# Side-chain substitutions in a minibinder against a blue copper protein

The binder covered a surface of neighboring loops, bearing both hydrophobic and polar side chains, on a blue (type 1) copper domain-containing protein from Pseudomonadota. The starting design was a helical minibinder of 69 residues that met these loops with its second and third helices. All structures and outcomes here were computed, and none was tested in the laboratory.

Target sequence: MLMHKKRGSRVKVFGICLAFLLTPFVATKAYAGGYAQHQISIKGFEFVPKELQVSRGDTVVWVNHDIVPHSIVISSTEQAISPELESGETFIYVVGSSMAYECGLHPSMTGKLTIP

Starting binder sequence: GESEEEFERLFREKLREVLELLREKSPSEEVKREILRQFMLLAEANRGNPEKFRRIFPRFMRNVEELLD

Predicted structure:
């Protein structure tokens, strides 16, 4: 009988080991967060940020904060992927690959999505 | 290109339209400055392309009107 009551300290030691094992579960939850969502602001005739690291399957949302309309065009093909976005409008895109892009209305406005 | 004279005439014409709208709507000085700043950015970005400036300007004005409503 005294051995079971005094071995309560060993249960505490096992409790500490269980707390150590919980650390990997926290990391696992963070890893299981799924695809990221990114925002690119269109402001002052610039894409902000100009260069963005992304993963395949992530969502990128452009938000036009300018009064002037802007659009998203693939630089290599000159293919528009968005409509012309009026002030306050957004465009949602699922990342397939790395992409250099520009504004179709103002080609000096450039940006880049990079998959490492 | 060398369309600078054509652009300058177009710029003055469109600036007058913006100033007229701001006079009619009478927004705060802060809002006036922002609208004029955006107009100057639009003009600067399209300095070499009067045709594109002409095409975009009505959409700028529509967006200004919506902002001021």
């Amino acid at each position: 009988m005294l051995m079971h009551k005094k071995r309560g300290s060993r249960v505490k030691v096992f409790g500490i080991c269980l707390a150590f094992l919980l650390t990997p579960f926290v990391a696992t939850k963070a890893y299981a967060g799924g695809y990221a969502q990114h925002q690119i602001s269109i402001k002052g005739f610039e894409f902000v940020p100009k260069e963005l690291q992304v993963s395949r399957g992530d969502t990128v949302v452009w938000v036009n904060h300018d009064i002037v309309p802007h659009s998203i065009v693939i630089s290599s093909t000159e293919q528009a992927i968005s409509p012309e976005l009026e002030s306050g409008e957004t465009f949602i895109y699922v990342v397939g690959s790395s992409m250099a892009y520009e504004c179709g209305l103002h080609p000096s406005m450039t940006g880049k999505l990079t998959i490492p | 290109g060398e369309s600078e004279e054509e652009f300058e005439r177009l710029f003055r014409e469109k600036l007058r339209e913006v100033l007229e709208l701001l006079r009619e709507k009478s927004p705060s000085e802060e809002v006036k400055r922002e609208i004029l700043r955006q107009f100057m950015l639009l003009a600067e970005a399209n300095r070499g392309n009067p045709e594109k400036f002409r095409r975009i300007f009505p959409r700028f004005m529509r967006n200004v009107e919506e902002l001021l409503d």

Each trial made one substitution in the binder and was compared with the best design so far, initially the starting design.

Trial 1. V64Q replaced a valine in helix 3 that only grazed target I67. The variant was predicted to bind worse and was set aside. It could not be placed reliably on the target. So faint a contact hardly explains this, although a polar side chain may have disturbed the binder's own packing.

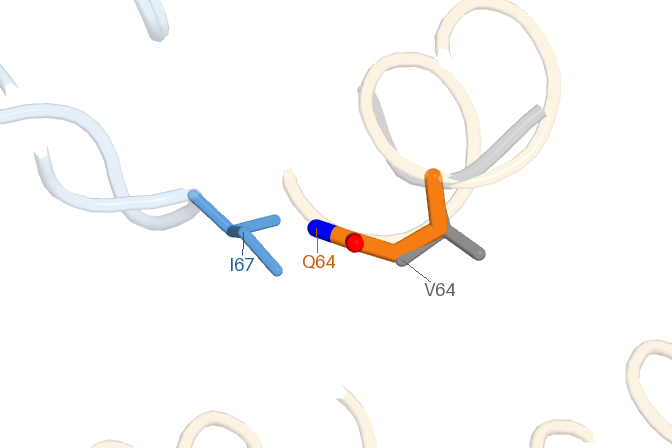
V64Q overlaid on the earlier pose near target I67, with the old side chain gray, the new one orange and target residues blue. Throughout, dashed lines are the polar contacts of just the one model drawn; the text goes by what most predictions agree on, which may be fewer bonds.

Trial 2. L41N changed a helix 2 leucine that lay against target F45. The substitution was computed to be unfavorable and was not kept. No dependable binding pose emerged, plausibly because a short, polar amide is a poor substitute for hydrocarbon beside a phenyl ring.

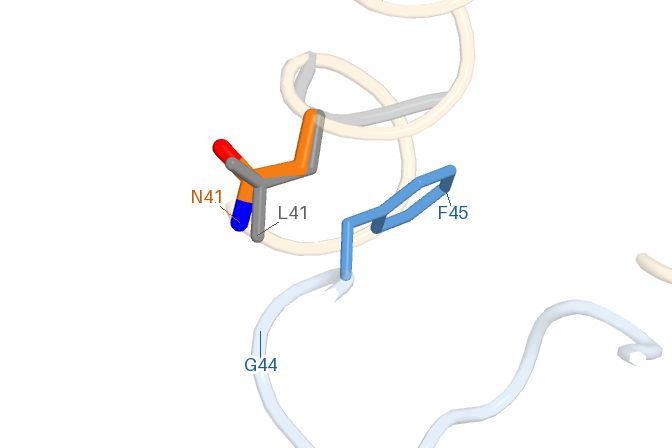
L41N overlaid on the earlier pose, with target G44 and F45.

Trial 3. R59Q exchanged a helix 3 arginine that touched target P69 and E84 and formed salt bridges with target E84 and E86. This was predicted to impair binding, so the arginine stayed. The variant's position on the target was uncertain. Glutamine can donate hydrogen bonds, but it lacks the positive charge that probably suited these glutamates.

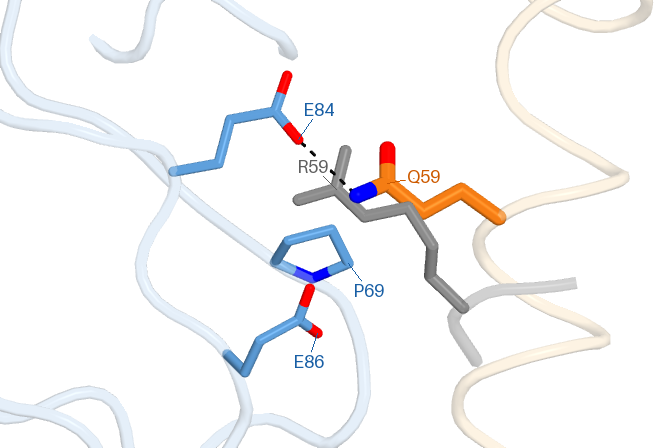
R59Q with target P69, E84 and E86.

Trial 4. Q38A shortened a helix 2 glutamine that rested against target D66 and I67, hydrogen bonding to D66 and to the backbone of I67. Binding was predicted to be worse, and the starting design remained the best so far. The alanine variant had no trustworthy pose. A methyl group cannot make those hydrogen bonds, which may have helped to locate the helix on this loop.

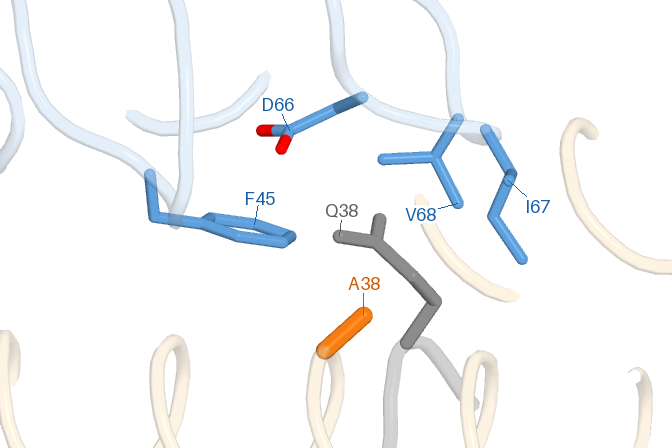
Q38A with target F45, D66, I67 and V68.

Trial 5. A45E replaced a helix 2 alanine in contact with target F45 and H106. The change was predicted to improve binding and was carried forward. Glutamate kept those contacts and added a hydrogen bond to target S108, while binder K52 ceased to lie against target L105. The longer side chain probably helped by bringing an acceptor within reach of the serine.

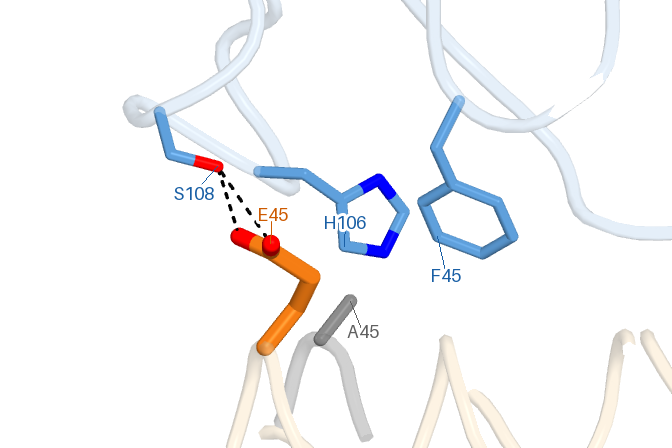
A45E with target F45, H106 and S108.

Trial 6. L42H altered a helix 2 leucine that, in the A45E design, touched target V68. The variant was predicted to bind far better, making A45E/L42H the best design so far. Histidine contacted target F45 as well as V68 and hydrogen bonded to target H106. Binder Q38 gained contact with target F45 and a hydrogen bond to the target V68 backbone. Meanwhile, binder E45 left target F45, binder K52 lost its hydrogen bond to the target L105 backbone, and binder E34 approached the similarly charged target D66. An imidazole offers both a flat face and polar nitrogens, which likely matched this mixed patch better than leucine did.

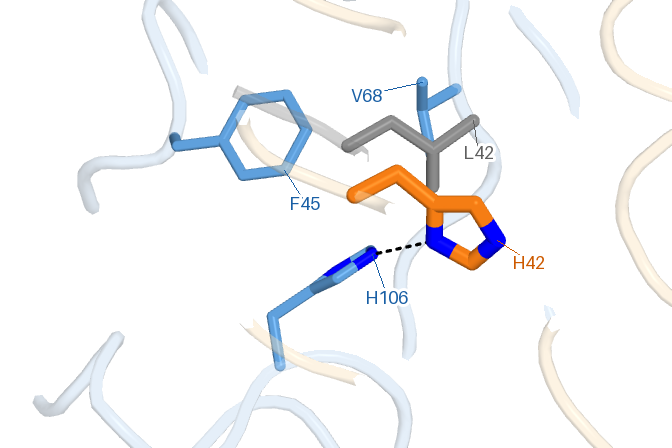
L42H with target F45, V68 and H106.

Trial 7. E45R reversed the charge of the helix 2 glutamate, which now touched target H106 and hydrogen bonded to the side chain and backbone of target S108. The result was computed to be strongly unfavorable, and glutamate was retained. Arginine contacted only target F45. Binder H42 lost its own contact with that ring, binder N46 lost a hydrogen bond to the target L105 backbone, and binder E34 moved away from target D66. A bulky donor apparently could not fill the role of an acceptor beside the serine, and it seems to have unsettled its neighbors too.

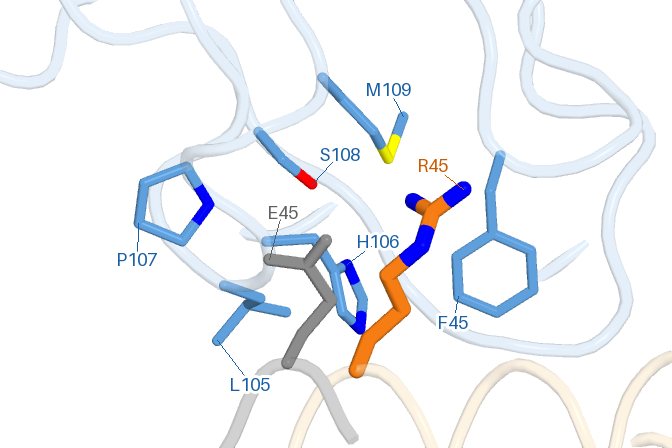
E45R with target F45, L105, H106, P107, S108 and M109.

Trial 8. R62K swapped a helix 3 arginine that formed a salt bridge with target E86. Predicted binding was essentially unchanged, and the substitution was not adopted. Lysine made no lasting contact with the target. The bridge therefore seemed dispensable, perhaps because binder R59 also paired with that glutamate.

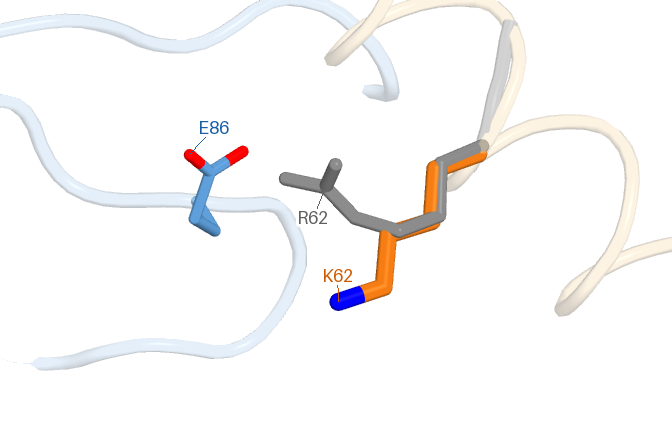
R62K with target E86.

Trial 9. F60M replaced a helix 3 phenylalanine nestled against target I67 and V68. The variant was predicted to bind about as well, so phenylalanine stayed. Methionine reached the same residues. Binder V64 gained contact with target I67 as binder L67 lost it, and binder Q38 gave up its hydrogen bond to the target V68 backbone. Hydrophobic bulk appeared to matter more here than an aromatic ring.

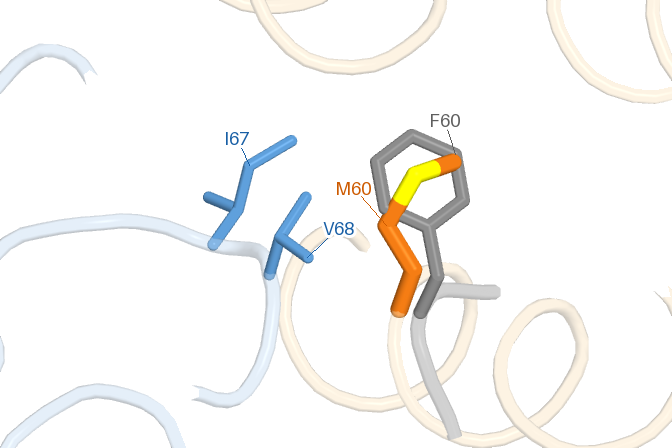
F60M with target I67 and V68.

Trial 10. K52R changed a helix 3 lysine that hydrogen bonded to the backbone of target G104 and, in the best design so far, lay along target L105. The substitution was computed to be favorable and joined A45E/L42H. Arginine made the same contacts, so these alone do not explain the gain. Its broad guanidinium group may have offered better geometry to the backbone carbonyl.

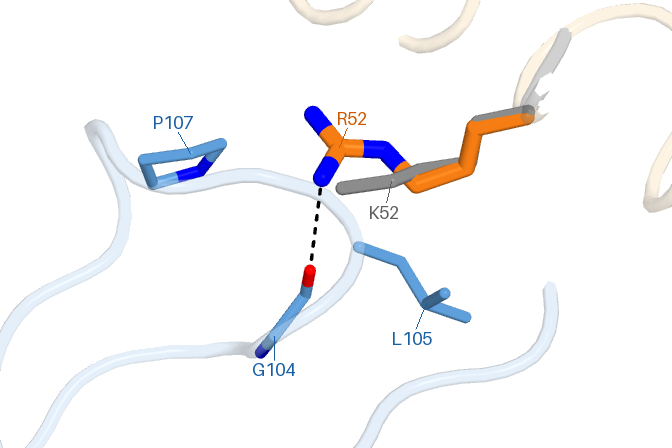
K52R with target G104, L105 and P107, the old binder overlaid on the new pose.

Trial 11. I56L moved the branch point of a helix 3 side chain that sat against target P69 and L105. This was predicted to impair binding severely and was discarded. Leucine still touched target L105 but no longer P69, and binder N63 lost contact with target S87. Isoleucine branches at the beta carbon, close to the helix, and bulk at that point may have been needed to meet the proline.

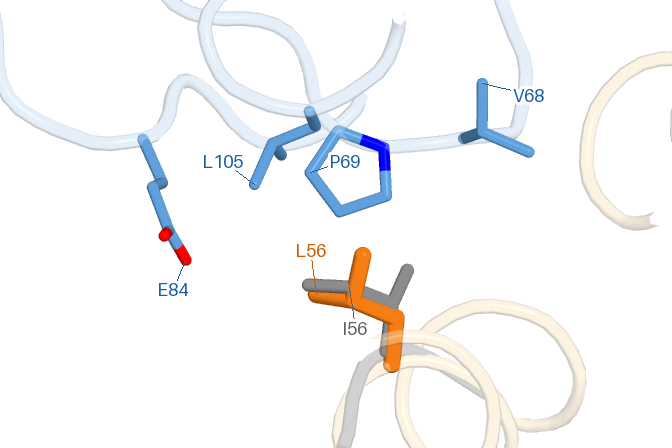
I56L with target V68, P69, E84 and L105.

Trial 12. R59Y replaced the helix 3 arginine that now touched target P69 and E86 while bridging to target E84 and E86. The tyrosine variant was predicted to bind worse and was dropped. Its ring preserved the packing against P69 and E86, but the salt bridges were gone. As with glutamine, the missing positive charge was the likely cause.

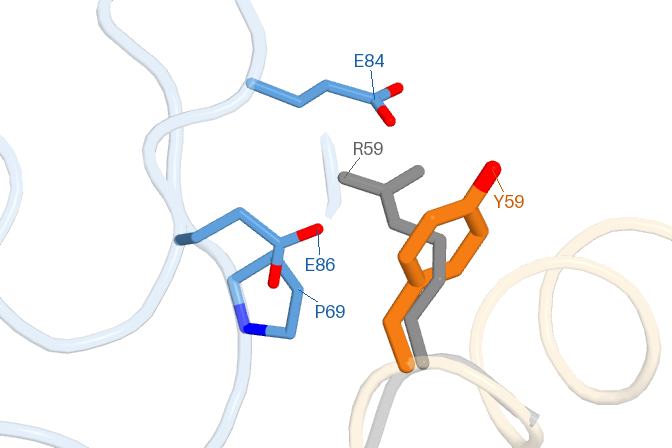
R59Y with target P69, E84 and E86.

Trial 13. L68M changed a leucine at the end of helix 3 that had no persistent contact with the target. The computed effect was neutral, and leucine remained. Methionine did not engage the target steadily either, as might be expected of a conservative exchange outside the interface.

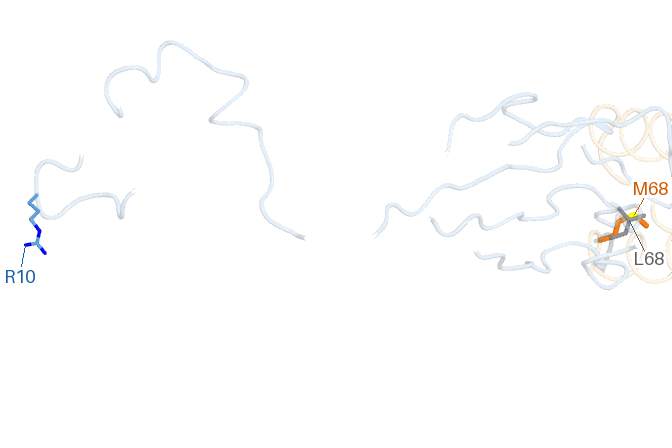
L68M with target R10.

Trial 14. R59E put an acid in place of the helix 3 arginine that lay against target P69 and E86 and paired with target E84 and E86. It was predicted to impair binding and was not kept. The new glutamate touched E86 and brought its negative charge close to both target acids. Binder R52 gained contact with target P107 but lost its hydrogen bond to the target G104 backbone, while binder H42 and N63 lost packing against target V68 and I67, respectively. Repulsion may have shifted the binder, but the loss of positive charge was what all the substitutions at this position shared.

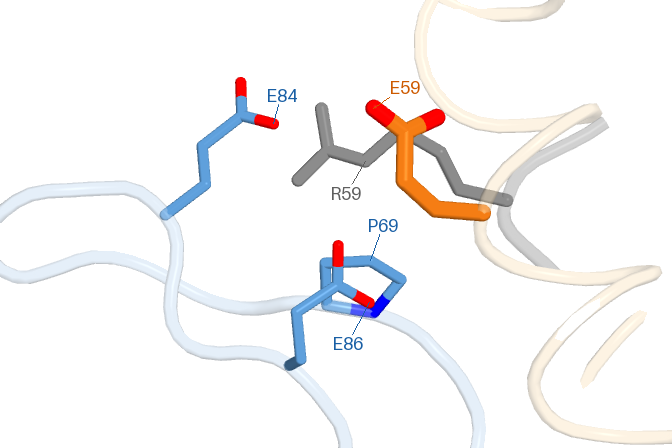
R59E with target P69, E84 and E86.

Trial 15. I56V removed a methyl group from the helix 3 isoleucine touching target P69 and L105. Little difference in binding was predicted, and the best design so far stood. Valine held both contacts, and binder R59 gained packing against target E84. Together with the leucine result, this suggested that beta branching mattered more than size.

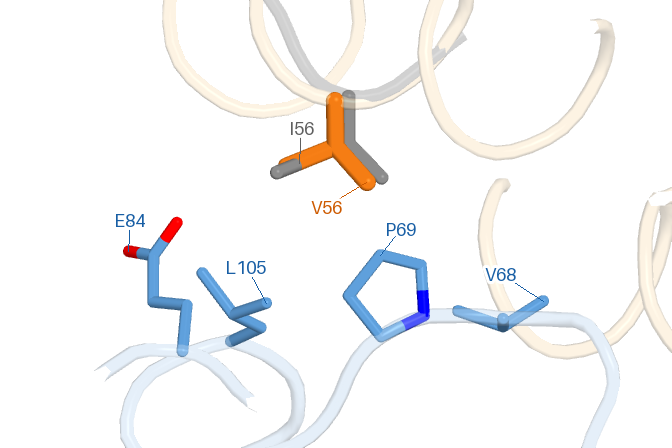
I56V with target V68, P69, E84 and L105.

Trial 16. L41I exchanged the helix 2 leucine beside target F45 for its isomer. The two designs were predicted to bind similarly, so leucine was retained. Isoleucine also lay against the ring. Given the asparagine result, this position seemed to need hydrophobicity while allowing some freedom of shape.

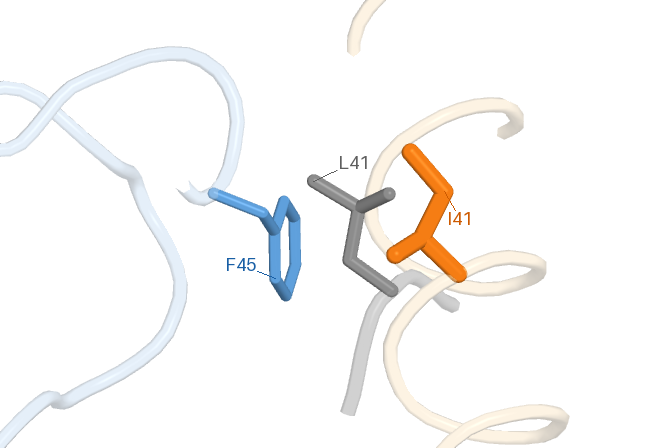
L41I with target F45.

Trial 17. L67V shortened a leucine near the end of helix 3 that contacted target I67. The substitution was computed to be about neutral and was not carried forward. Valine only brushed the target isoleucine, suggesting that this peripheral contact contributed little.

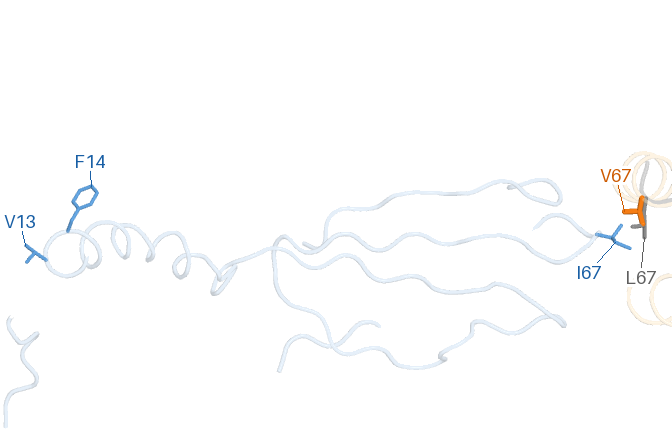
L67V with target V13, F14 and I67.

Trial 18. Q38R replaced the helix 2 glutamine that by now touched target F45, D66 and I67 and hydrogen bonded to D66 and the backbones of I67 and V68. Binding was predicted to be far worse, and glutamine stayed. No reliable pose was found, despite the possibility of a salt bridge with target D66. Neither alanine nor arginine reproduces an amide's reach and its ability to both donate and accept hydrogen bonds, which probably explains both results.

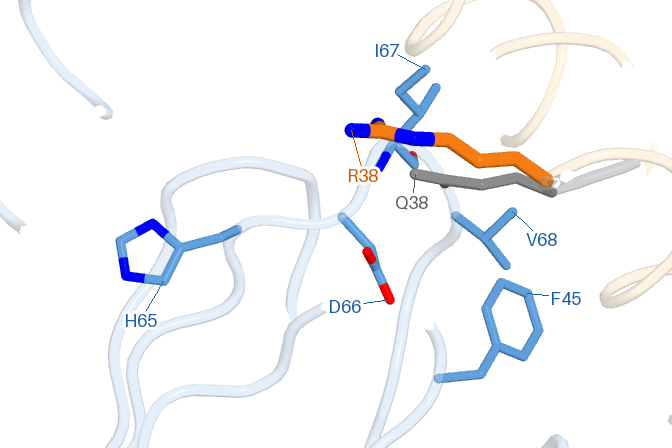
Q38R overlaid on the earlier pose, with target F45, H65, D66, I67 and V68.

The best design overall was L42H/A45E/K52R. It was predicted to bind far better than the starting design, and its interface was modelled with confidence.

Final binder sequence: GESEEEFERLFREKLREVLELLREKSPSEEVKREILRQFMLHAEENRGNPERFRRIFPRFMRNVEELLD

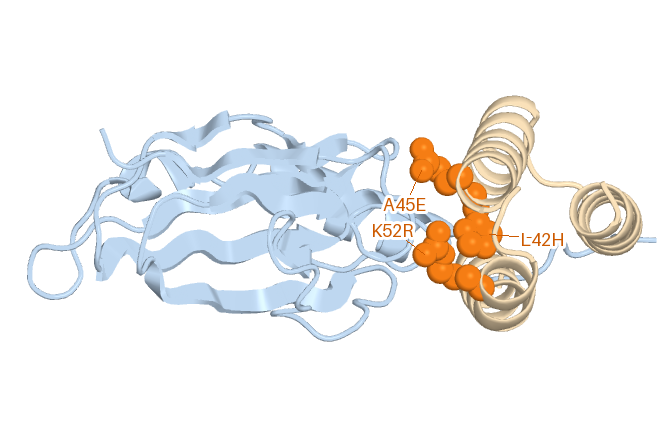
The final complex, with the target pale blue, the binder pale orange and the side chains that differ from the start as orange spheres.

On binder helix 2, the predictions favored precisely placed polar groups alongside hydrophobic packing. Position 38 needed glutamine against the target loop from D66 to V68, and position 41 an aliphatic side chain against target F45. Histidine at 42, touching target F45 and V68 and bonding to H106, gave the largest predicted gain. Glutamate at 45 supplied an acceptor for target S108.

On binder helix 3, the predictions favored arginine at 52 beside target G104 and L105, isoleucine or valine at 56 against target P69 and L105, and arginine at 59 facing target E84 and E86. Either phenylalanine or methionine at 60 covered target I67 and V68, and binder positions 62, 67 and 68 tolerated conservative changes. The substitutions to avoid, by these predictions, were alanine or arginine at 38, polar amides at 41 or 64, arginine at 45, leucine at 56, and neutral or acidic side chains at 59.